Reading the surface of a cupin domain through replacements in a minibinder

The binder covers a face of β-strands on a cupin type-2 domain-containing protein from an Alphaproteobacteria bacterium. Aromatic and aliphatic side chains fill much of this face, with charged ones around its edges. The binder is an 83-residue helical protein that rests its first two helices there. All structures and changes in binding described here are computed, not measured.

Target sequence: MADVGTKVIFEDDEVKVWNLIIDPGEASGMHTHGHNYFYYVVEGTNLEIHREDGTIDTVTMQPGDVVGGKEGSTHDAKNIGDTRFRNVLVEMKSS

Starting binder: QSAPFKLVKRLKAIFKAEVRDIYEDYPDVPRERFAELVRRLLAALREFYGGRGEAAEAVLSEFEGFIDRVARGEEDVEEYLRE

Predicted starting complex, target first:
Amino acid sequence: MADVGTKVIFEDDEVKVWNLIIDPGEASGMHTHGHNYFYYVVEGTNLEIHREDGTIDTVTMQPGDVVGGKEGSTHDAKNIGDTRFRNVLVEMKSS
Amino acid sequence: QSAPFKLVKRLKAIFKAEVRDIYEDYPDVPRERFAELVRRLLAALREFYGGRGEAAEAVLSEFEGFIDRVARGEEDVEEYLRE
């Protein structure tokens, strides 16, 4: 099971903050979120979201988008666009 | 530890870490493009942490000043990152 991000950039007792970077043609890897989270898109792309049950959705991410997600979500994000995807992802440890 | 102190510390750490990552990941971009990317980070921080008190607002304003100086060529980003 992959990590929810590429690197940890901050952590305290309430939050863990990640940077996720996915270059064109690459994927995050299938990952399960252990906490409720949200992220901000710094650089956008078209993502293909693959879920455990085999469903696939396409999402267009634009800079400044805010996305929320739930603990227990499991998916793989593939960059099917031609630009780098970069976000800042915040995990909320007490939620 | 008080919530305002903890939030100020968090904001400063996140901002600096992302400035460093953008600086290192985009070494050949013009200063205006760099400032644009960092301004998107500031907008994100304002979305989640705006309106949370005087100390947090002061820090967010300081970040905006930094970005404006970078865009004008009046800020040494490498020196900022060494602090």
């Amino acid at each position: 099971m992959a990590d929810v991000g590429t690197k940890v950039i901050f952590e305290d007792d309430e939050v863990k903050v990640w940077n996720l970077i996915i270059d064109p043609g690459e994927a995050s890897g299938m990952h399960t979120h252990g906490h409720n989270y949200f992220y901000y898109v710094v650089e956008g792309t078209n993502l293909e979201i693959h879920r455990e049950d085999g469903t696939i959705d396409t999402v267009t991410m634009q800079p400044g988008d805010v996305v929320g997600g739930k603990e227990g979500s499991t998916h793989d994000a593939k960059n099917i666009g031609d630009t780098r995807f970069r976000n800042v992802l915040v995990e909320m440890k007490s939620s | 530890q008080s919530a305002p102190f903890k939030l100020v510390k968090r904001l400063k750490a996140i901002f600096k870490a992302e400035v460093r990552d953008i600086y290192e990941d985009y070494p050949d971009v013009p200063r205006e493009r760099f400032a644009e990317l960092v301004r998107r980070l500031l907008a994100a921080l304002r979305e989640f942490y705006g309106g949370r008190g005087e100390a947090a607002e002061a820090v967010l304003s300081e970040f905006e000043g930094f970005i404006d100086r970078v865009a004008r060529g009046e800020e040494d980003v490498e020196e900022y990152l060494r602090e």

Replacements always refer to the binder. Each trial is made on, and compared with, the best design so far, initially the starting binder.

In trial 1, binder F48, on helix 2, lies against target F38. Could F48Y weaken the interaction? Prediction: yes, it likely weakens it. The variant has no reliable placement on the target, so no contacts explain why an added hydroxyl should matter here.

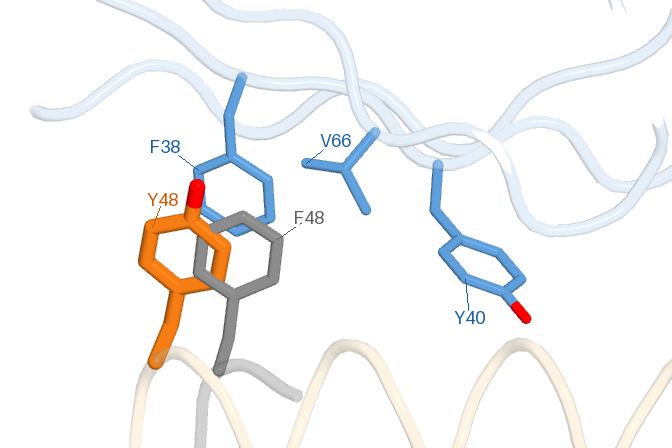
F48Y near target F38, Y40 and V66, with the old side chain gray, the new one orange and the target's residues blue. Each close-up shows one of several predicted models, with close polar atoms joined by dashes; the text goes by what most predictions agree on, which may be fewer bonds.

Trial 2 is E18A+Y26S+P27A+L37Q. Binder E18 rests on target I9 and V88, and loop residue Y26 hydrogen-bonds to target E43 and lies against R86. Binder P27 has no lasting contact, and L37 grazes target V42. Does this set sacrifice binding strength? Prediction: no, strength is about preserved, and the set is not kept. Binder A18 only brushes target V88 and S26 loses contact, while Q37 makes a backbone hydrogen bond to target Y40. Gains and losses may cancel.

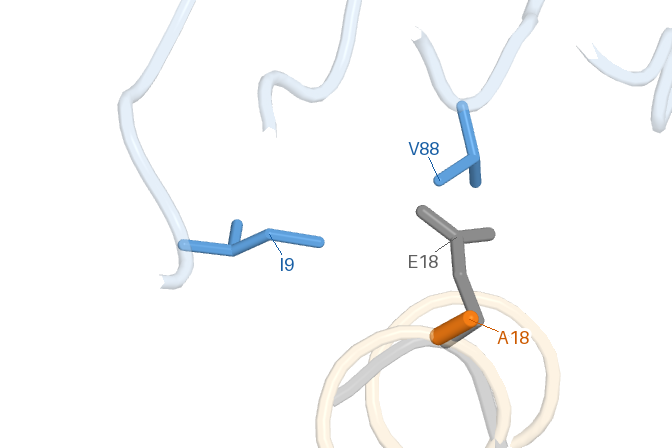
E18A beside target I9 and V88, with the old binder overlaid on the new pose.

For trial 3, consider A17M+Y26L+R33F+L41Y. Binder A17 grazes target I9, Y26 engages target E43 and R86, R33 forms a salt bridge with target E43, and L41 has no regular partner. Does the set raise, lower or preserve binding? Prediction: it lowers it. No dependable complex emerges. Removing the polar partners of target E43 is a plausible cause, but no one replacement can be blamed.

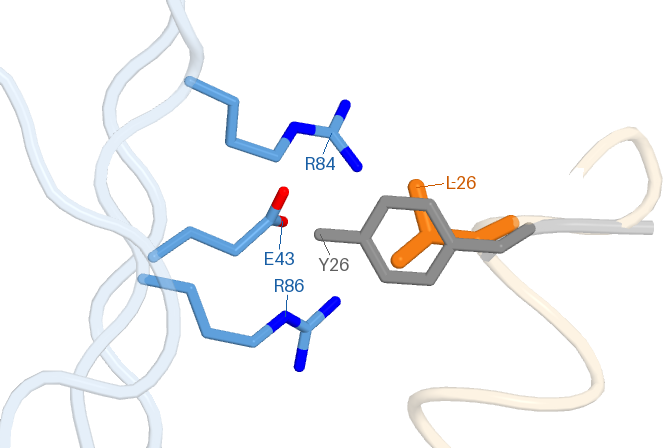
Y26L near target E43, R84 and R86, with the variant overlaid on the earlier pose.

Trial 4 takes R33F alone, replacing the arginine paired with target E43. Would you expect it to loosen the binder's hold? Prediction: yes, it loosens, and the binder's position becomes uncertain. Phenylalanine cannot balance a glutamate's charge, so the salt bridge probably matters in this design.

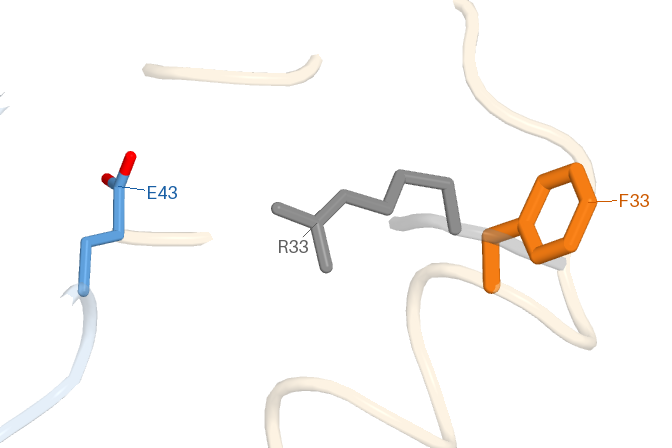
R33F beside target E43.

Trial 5 is D21A+Y26S+A44V+L60V. Binder D21 lightly touches target K7, I9, N19 and R86, while Y26 engages target E43 and R86. Binder A44 sits on target Y40, and L60, in helix 3, has no stable contact. Could the set weaken the interaction? Prediction: yes, it likely does. There is no trustworthy pose to inspect. Y26S was tolerated in trial 2, so the other replacements, or the combination, may be responsible.

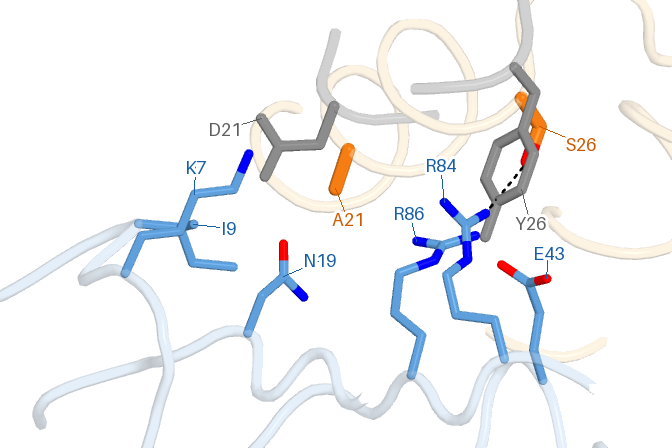
D21A and Y26S near target K7, I9, N19, E43, R84 and R86.

In trial 6, binder R10, on helix 1, lies across target F10 and V15 and forms salt bridges with D12 and E14. Does R10E sacrifice binding strength? Prediction: yes, strength is lost, and no clear binding position remains. Reversing the charge beside an acidic loop probably turns attraction into repulsion.

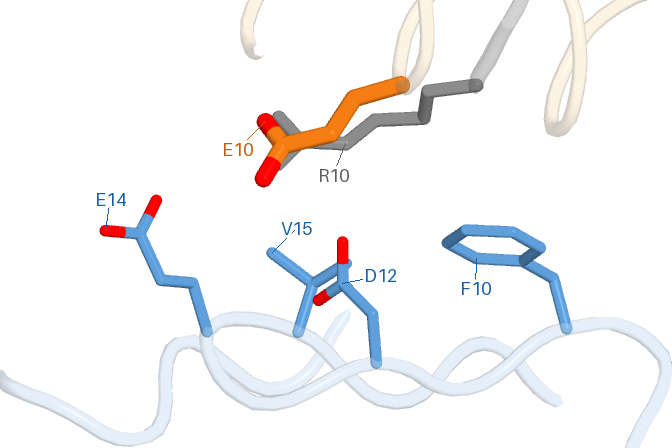
R10E near target F10, D12, E14 and V15.

For trial 7, consider P30D+V59A+R82E+E83R, spread over a loop, helix 3 and the binder's C-terminal end. None of the old residues keeps contact with the target. Does binding rise, fall or hold? Prediction: it falls, with no convincing complex. Contacts do not explain this, though an effect on the binder's own fold is possible.

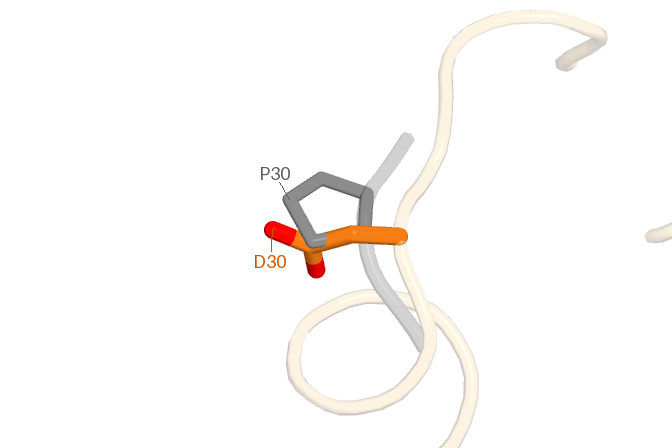
P30D, overlaid on the earlier pose, with no target residue close enough to draw.

In trial 8, binder Y26 lies against target E43 and R86 and hydrogen-bonds to E43. Would you expect Y26F, which removes only the hydroxyl, to loosen the hold? Prediction: yes, it loosens, leaving the placement unresolved. A purely nonpolar ring may suit these charged neighbours poorly. The hydrogen bond cannot be indispensable, however, since the serine variant of trial 2 managed without it.

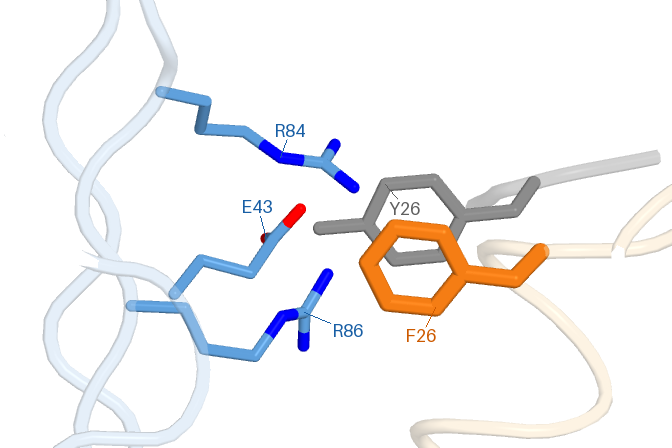
Y26F near target E43, R84 and R86.

Trial 9 is K6R+L37M+R40G+F48Y. Binder K6 forms salt bridges with target D13 and E14, and L37 grazes target V42. Binder R40 hydrogen-bonds to the backbone of target V42 and touches P63, while F48 lies on target F38. Could the set weaken the interaction? Prediction: unlikely; it should strengthen it greatly, and this becomes the best design so far.

Binder M37 now rests on target V42 and makes a backbone hydrogen bond to target Y40. Binder Y48 spans target F38 and M92, and Y49 joins it on F38. Binder R6 has no lasting contact, and G40 only brushes target Y40. Losing the bulky arginine may let helix 2 settle closer, but no replacement earns the credit alone. F48Y was unfavorable by itself, so context evidently matters.

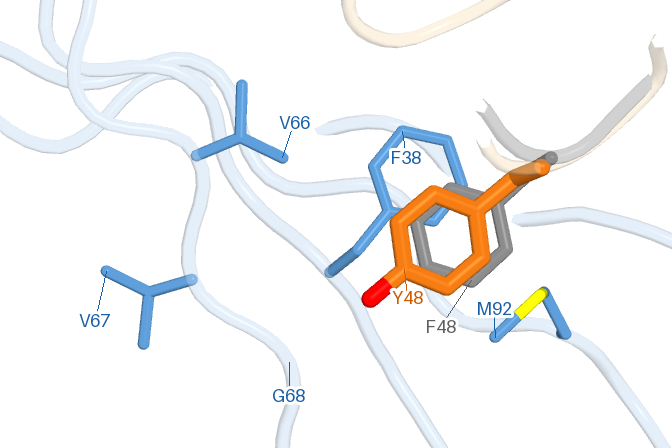
F48Y near target F38, V66, V67, G68 and M92, with the old binder overlaid on the new pose.

In trial 10, binder I14, on helix 1, nestles among target F10, V15 and V17. Does I14F sacrifice binding strength? Prediction: yes, a great deal, and no reliable pose survives. Both side chains are hydrophobic, so the likely problem is a rigid ring too large for the space.

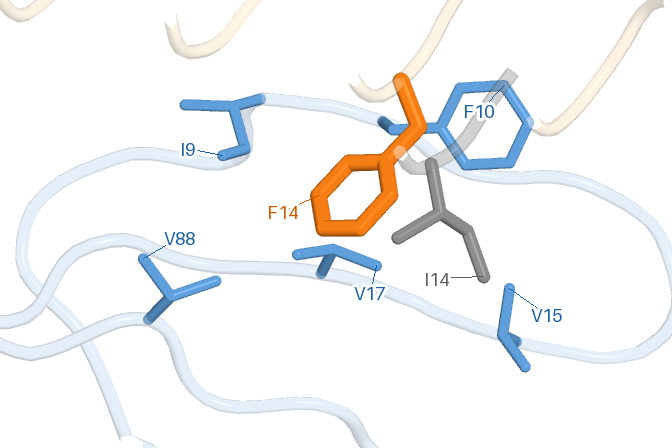
I14F among target I9, F10, V15, V17 and V88.

For trial 11, consider M37P. The binder's methionine rests on target V42, with a backbone hydrogen bond to Y40. Does binding rise, fall or hold? Prediction: it falls sharply, with no credible placement. Proline lacks methionine's reach and probably distorts helix 2 where it meets the target.

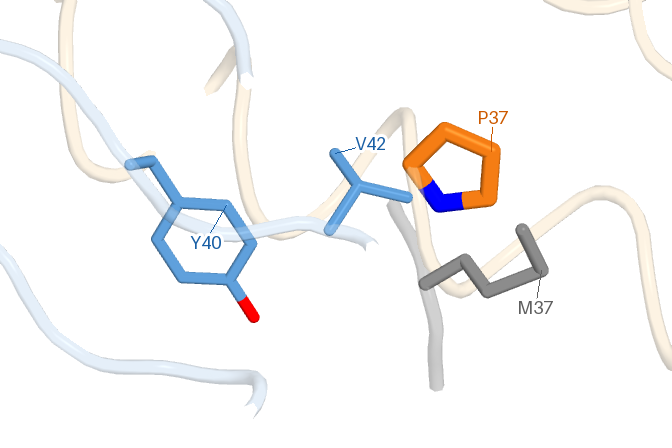
M37P beside target Y40 and V42.

In trial 12, binder A43, on helix 2, makes no consistent contact. Would you expect A43R to loosen the hold? Prediction: no, it tightens it, and A43R is carried forward. The arginine hydrogen-bonds to the backbone of target G64, and elsewhere binder D25 gains a salt bridge with target R84. The long side chain probably supplies an anchor that alanine could not reach.

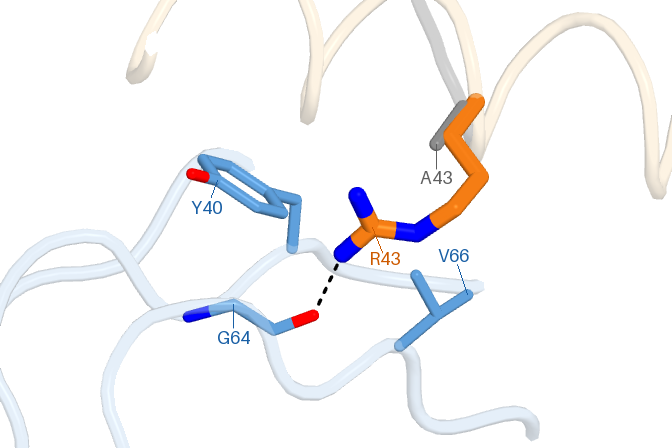
A43R near target Y40, G64 and V66.

In trial 13, binder E18, on helix 1, lies against target V88. Could E18V weaken the interaction? Prediction: unlikely; it should strengthen it, and E18V is kept. Valine retains that contact and binder R43 settles onto target V66, although a few helix 1 contacts fade. The likely benefit is replacing a charge on a hydrophobic patch while still filling the space, which the alanine of trial 2 scarcely did.

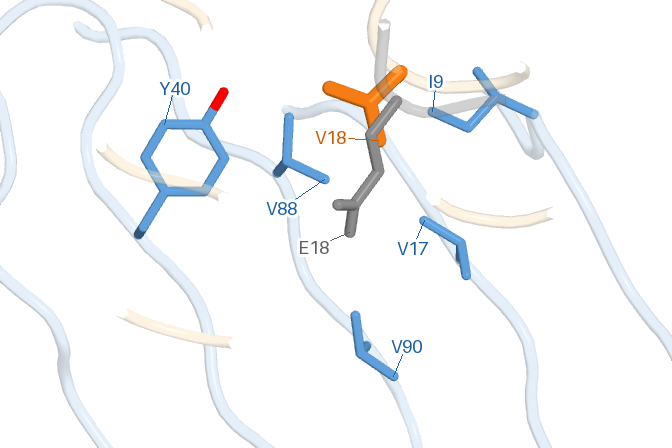
E18V near target I9, V17, Y40, V88 and V90.

In trial 14, binder E47, on helix 2, just brushes target V66. Does E47D sacrifice binding strength? Prediction: no, strength is about preserved, and the replacement is not kept. Aspartate makes the same glancing contact, so shortening this peripheral acid probably changes little.

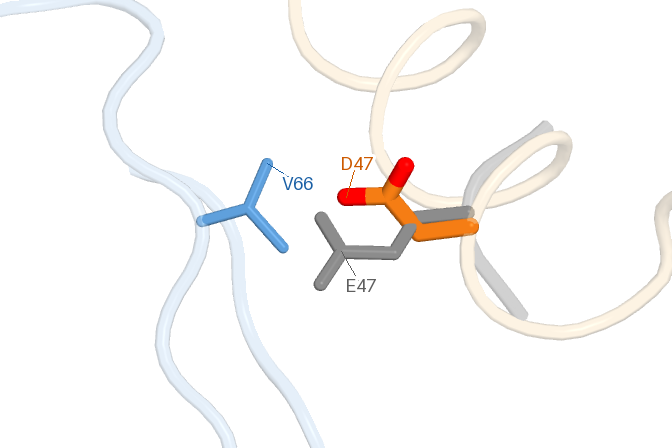
E47D beside target V66.

For trial 15, consider G40Y+R43A+A44L+Y48R, all on helix 2. Binder G40 grazes target Y40 and G64, R43 rests on target V66, A44 on target F38 and V66, and Y48 on target F38 and M92. Does binding rise, fall or hold? Prediction: it falls. The new tyrosine and leucine touch more of the target, but binder A43 loses contact, R48 misses target M92, and Y49 leaves target F38. Added bulk apparently fails to make up for these losses, though the individual effects cannot be separated.

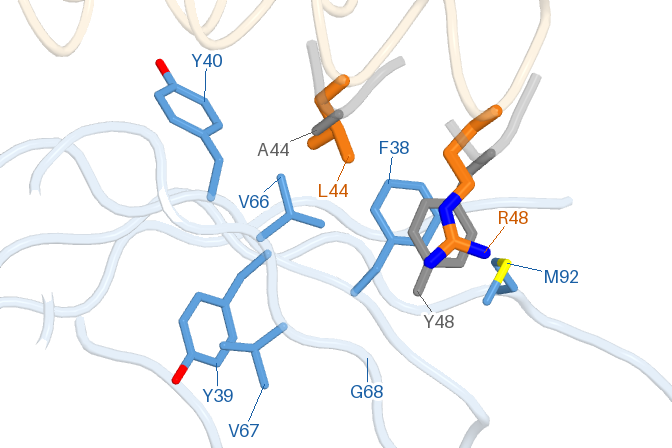
A44L and Y48R near target F38, Y39, Y40, V66, V67, G68 and M92.

Trial 16 is R10E+Y26H+R33L+V38Y. Binder R10 now pairs with target D12 and D13, and Y26 hydrogen-bonds to target E43 and R86. Binder R33 only grazes target E43, as V38 does target Y40. Would you expect the set to loosen the hold? Prediction: yes, it loosens greatly. Binder E10 sits near the like charge of target D12, H26 keeps target E43 but loses R86, and L33 and Y38 find no partners. Repulsion probably contributes, as trial 6 suggests, but may not explain the whole loss.

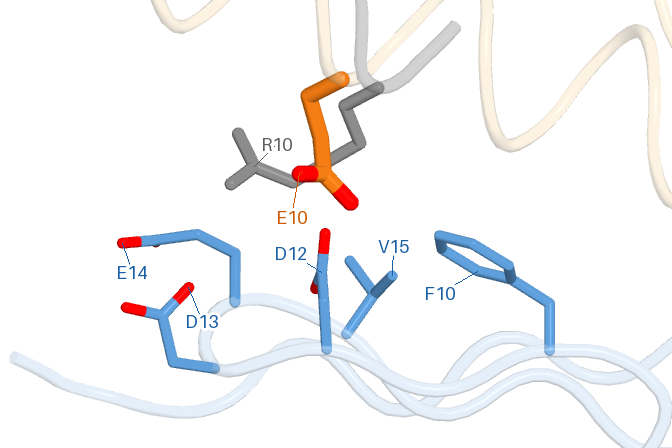
R10E near target F10, D12, D13, E14 and V15.

In trial 17, binder A17, on helix 1, lightly touches target I9 and F10. Could A17K weaken the interaction? Prediction: unlikely; it should stay similar, and A17K is not kept. The lysine lies on target F10, and binder D21 and D25 gain salt bridges with target K7, while binder I22 and M37 slip off target V42. These shifts may offset each other.

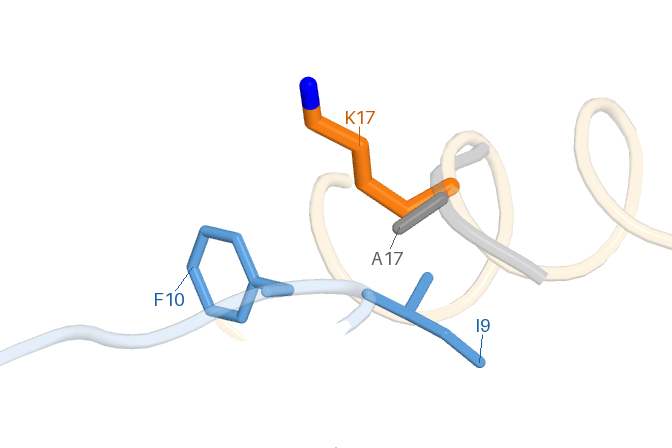
A17K beside target I9 and F10.

The best design overall comes from trial 13 and carries K6R+E18V+L37M+R40G+A43R+F48Y. It is predicted to bind far better than the starting binder, with a confidently modelled interface.

Final binder: QSAPFRLVKRLKAIFKAVVRDIYEDYPDVPRERFAEMVRGLLRALREYYGGRGEAAEAVLSEFEGFIDRVARGEEDVEEYLRE

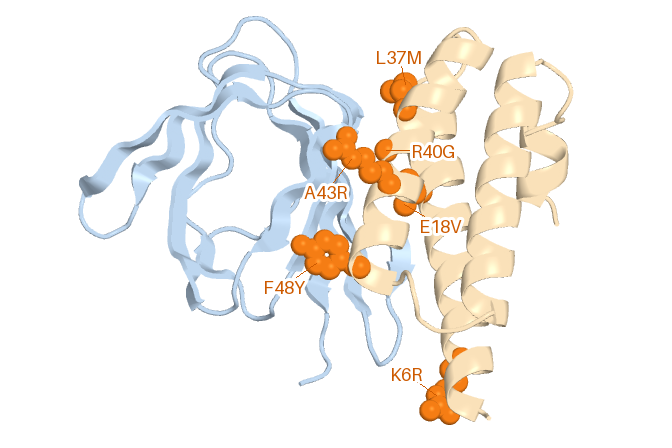
The final complex, with the target pale blue, the binder pale orange and side chains that differ from the start as orange spheres.

For this target, the predictions favor closely fitted hydrophobic side chains across the strands. Binder A13 and I14 cover target F10, V18 meets target V88, and I22 and M37 share target V42. Binder L41 lies on target Y40, while the small A44 and aromatic Y48 and Y49 gather around target F38. Glycine at binder position 40 belongs to the favored combination, though it was never tested alone.

At the edges, the predictions favor complementary polar groups: binder R10 for the acidic loop at target D12 to E14, binder D21 and D25 for target R86, binder Y26 between target E43 and R86, and binder R43 reaching toward target G64 and V66. They argue against an acid at binder position 10, phenylalanine at 14, 26 or 33, and proline at 37. They also caution against judging a replacement apart from its neighbours, or by new contacts alone.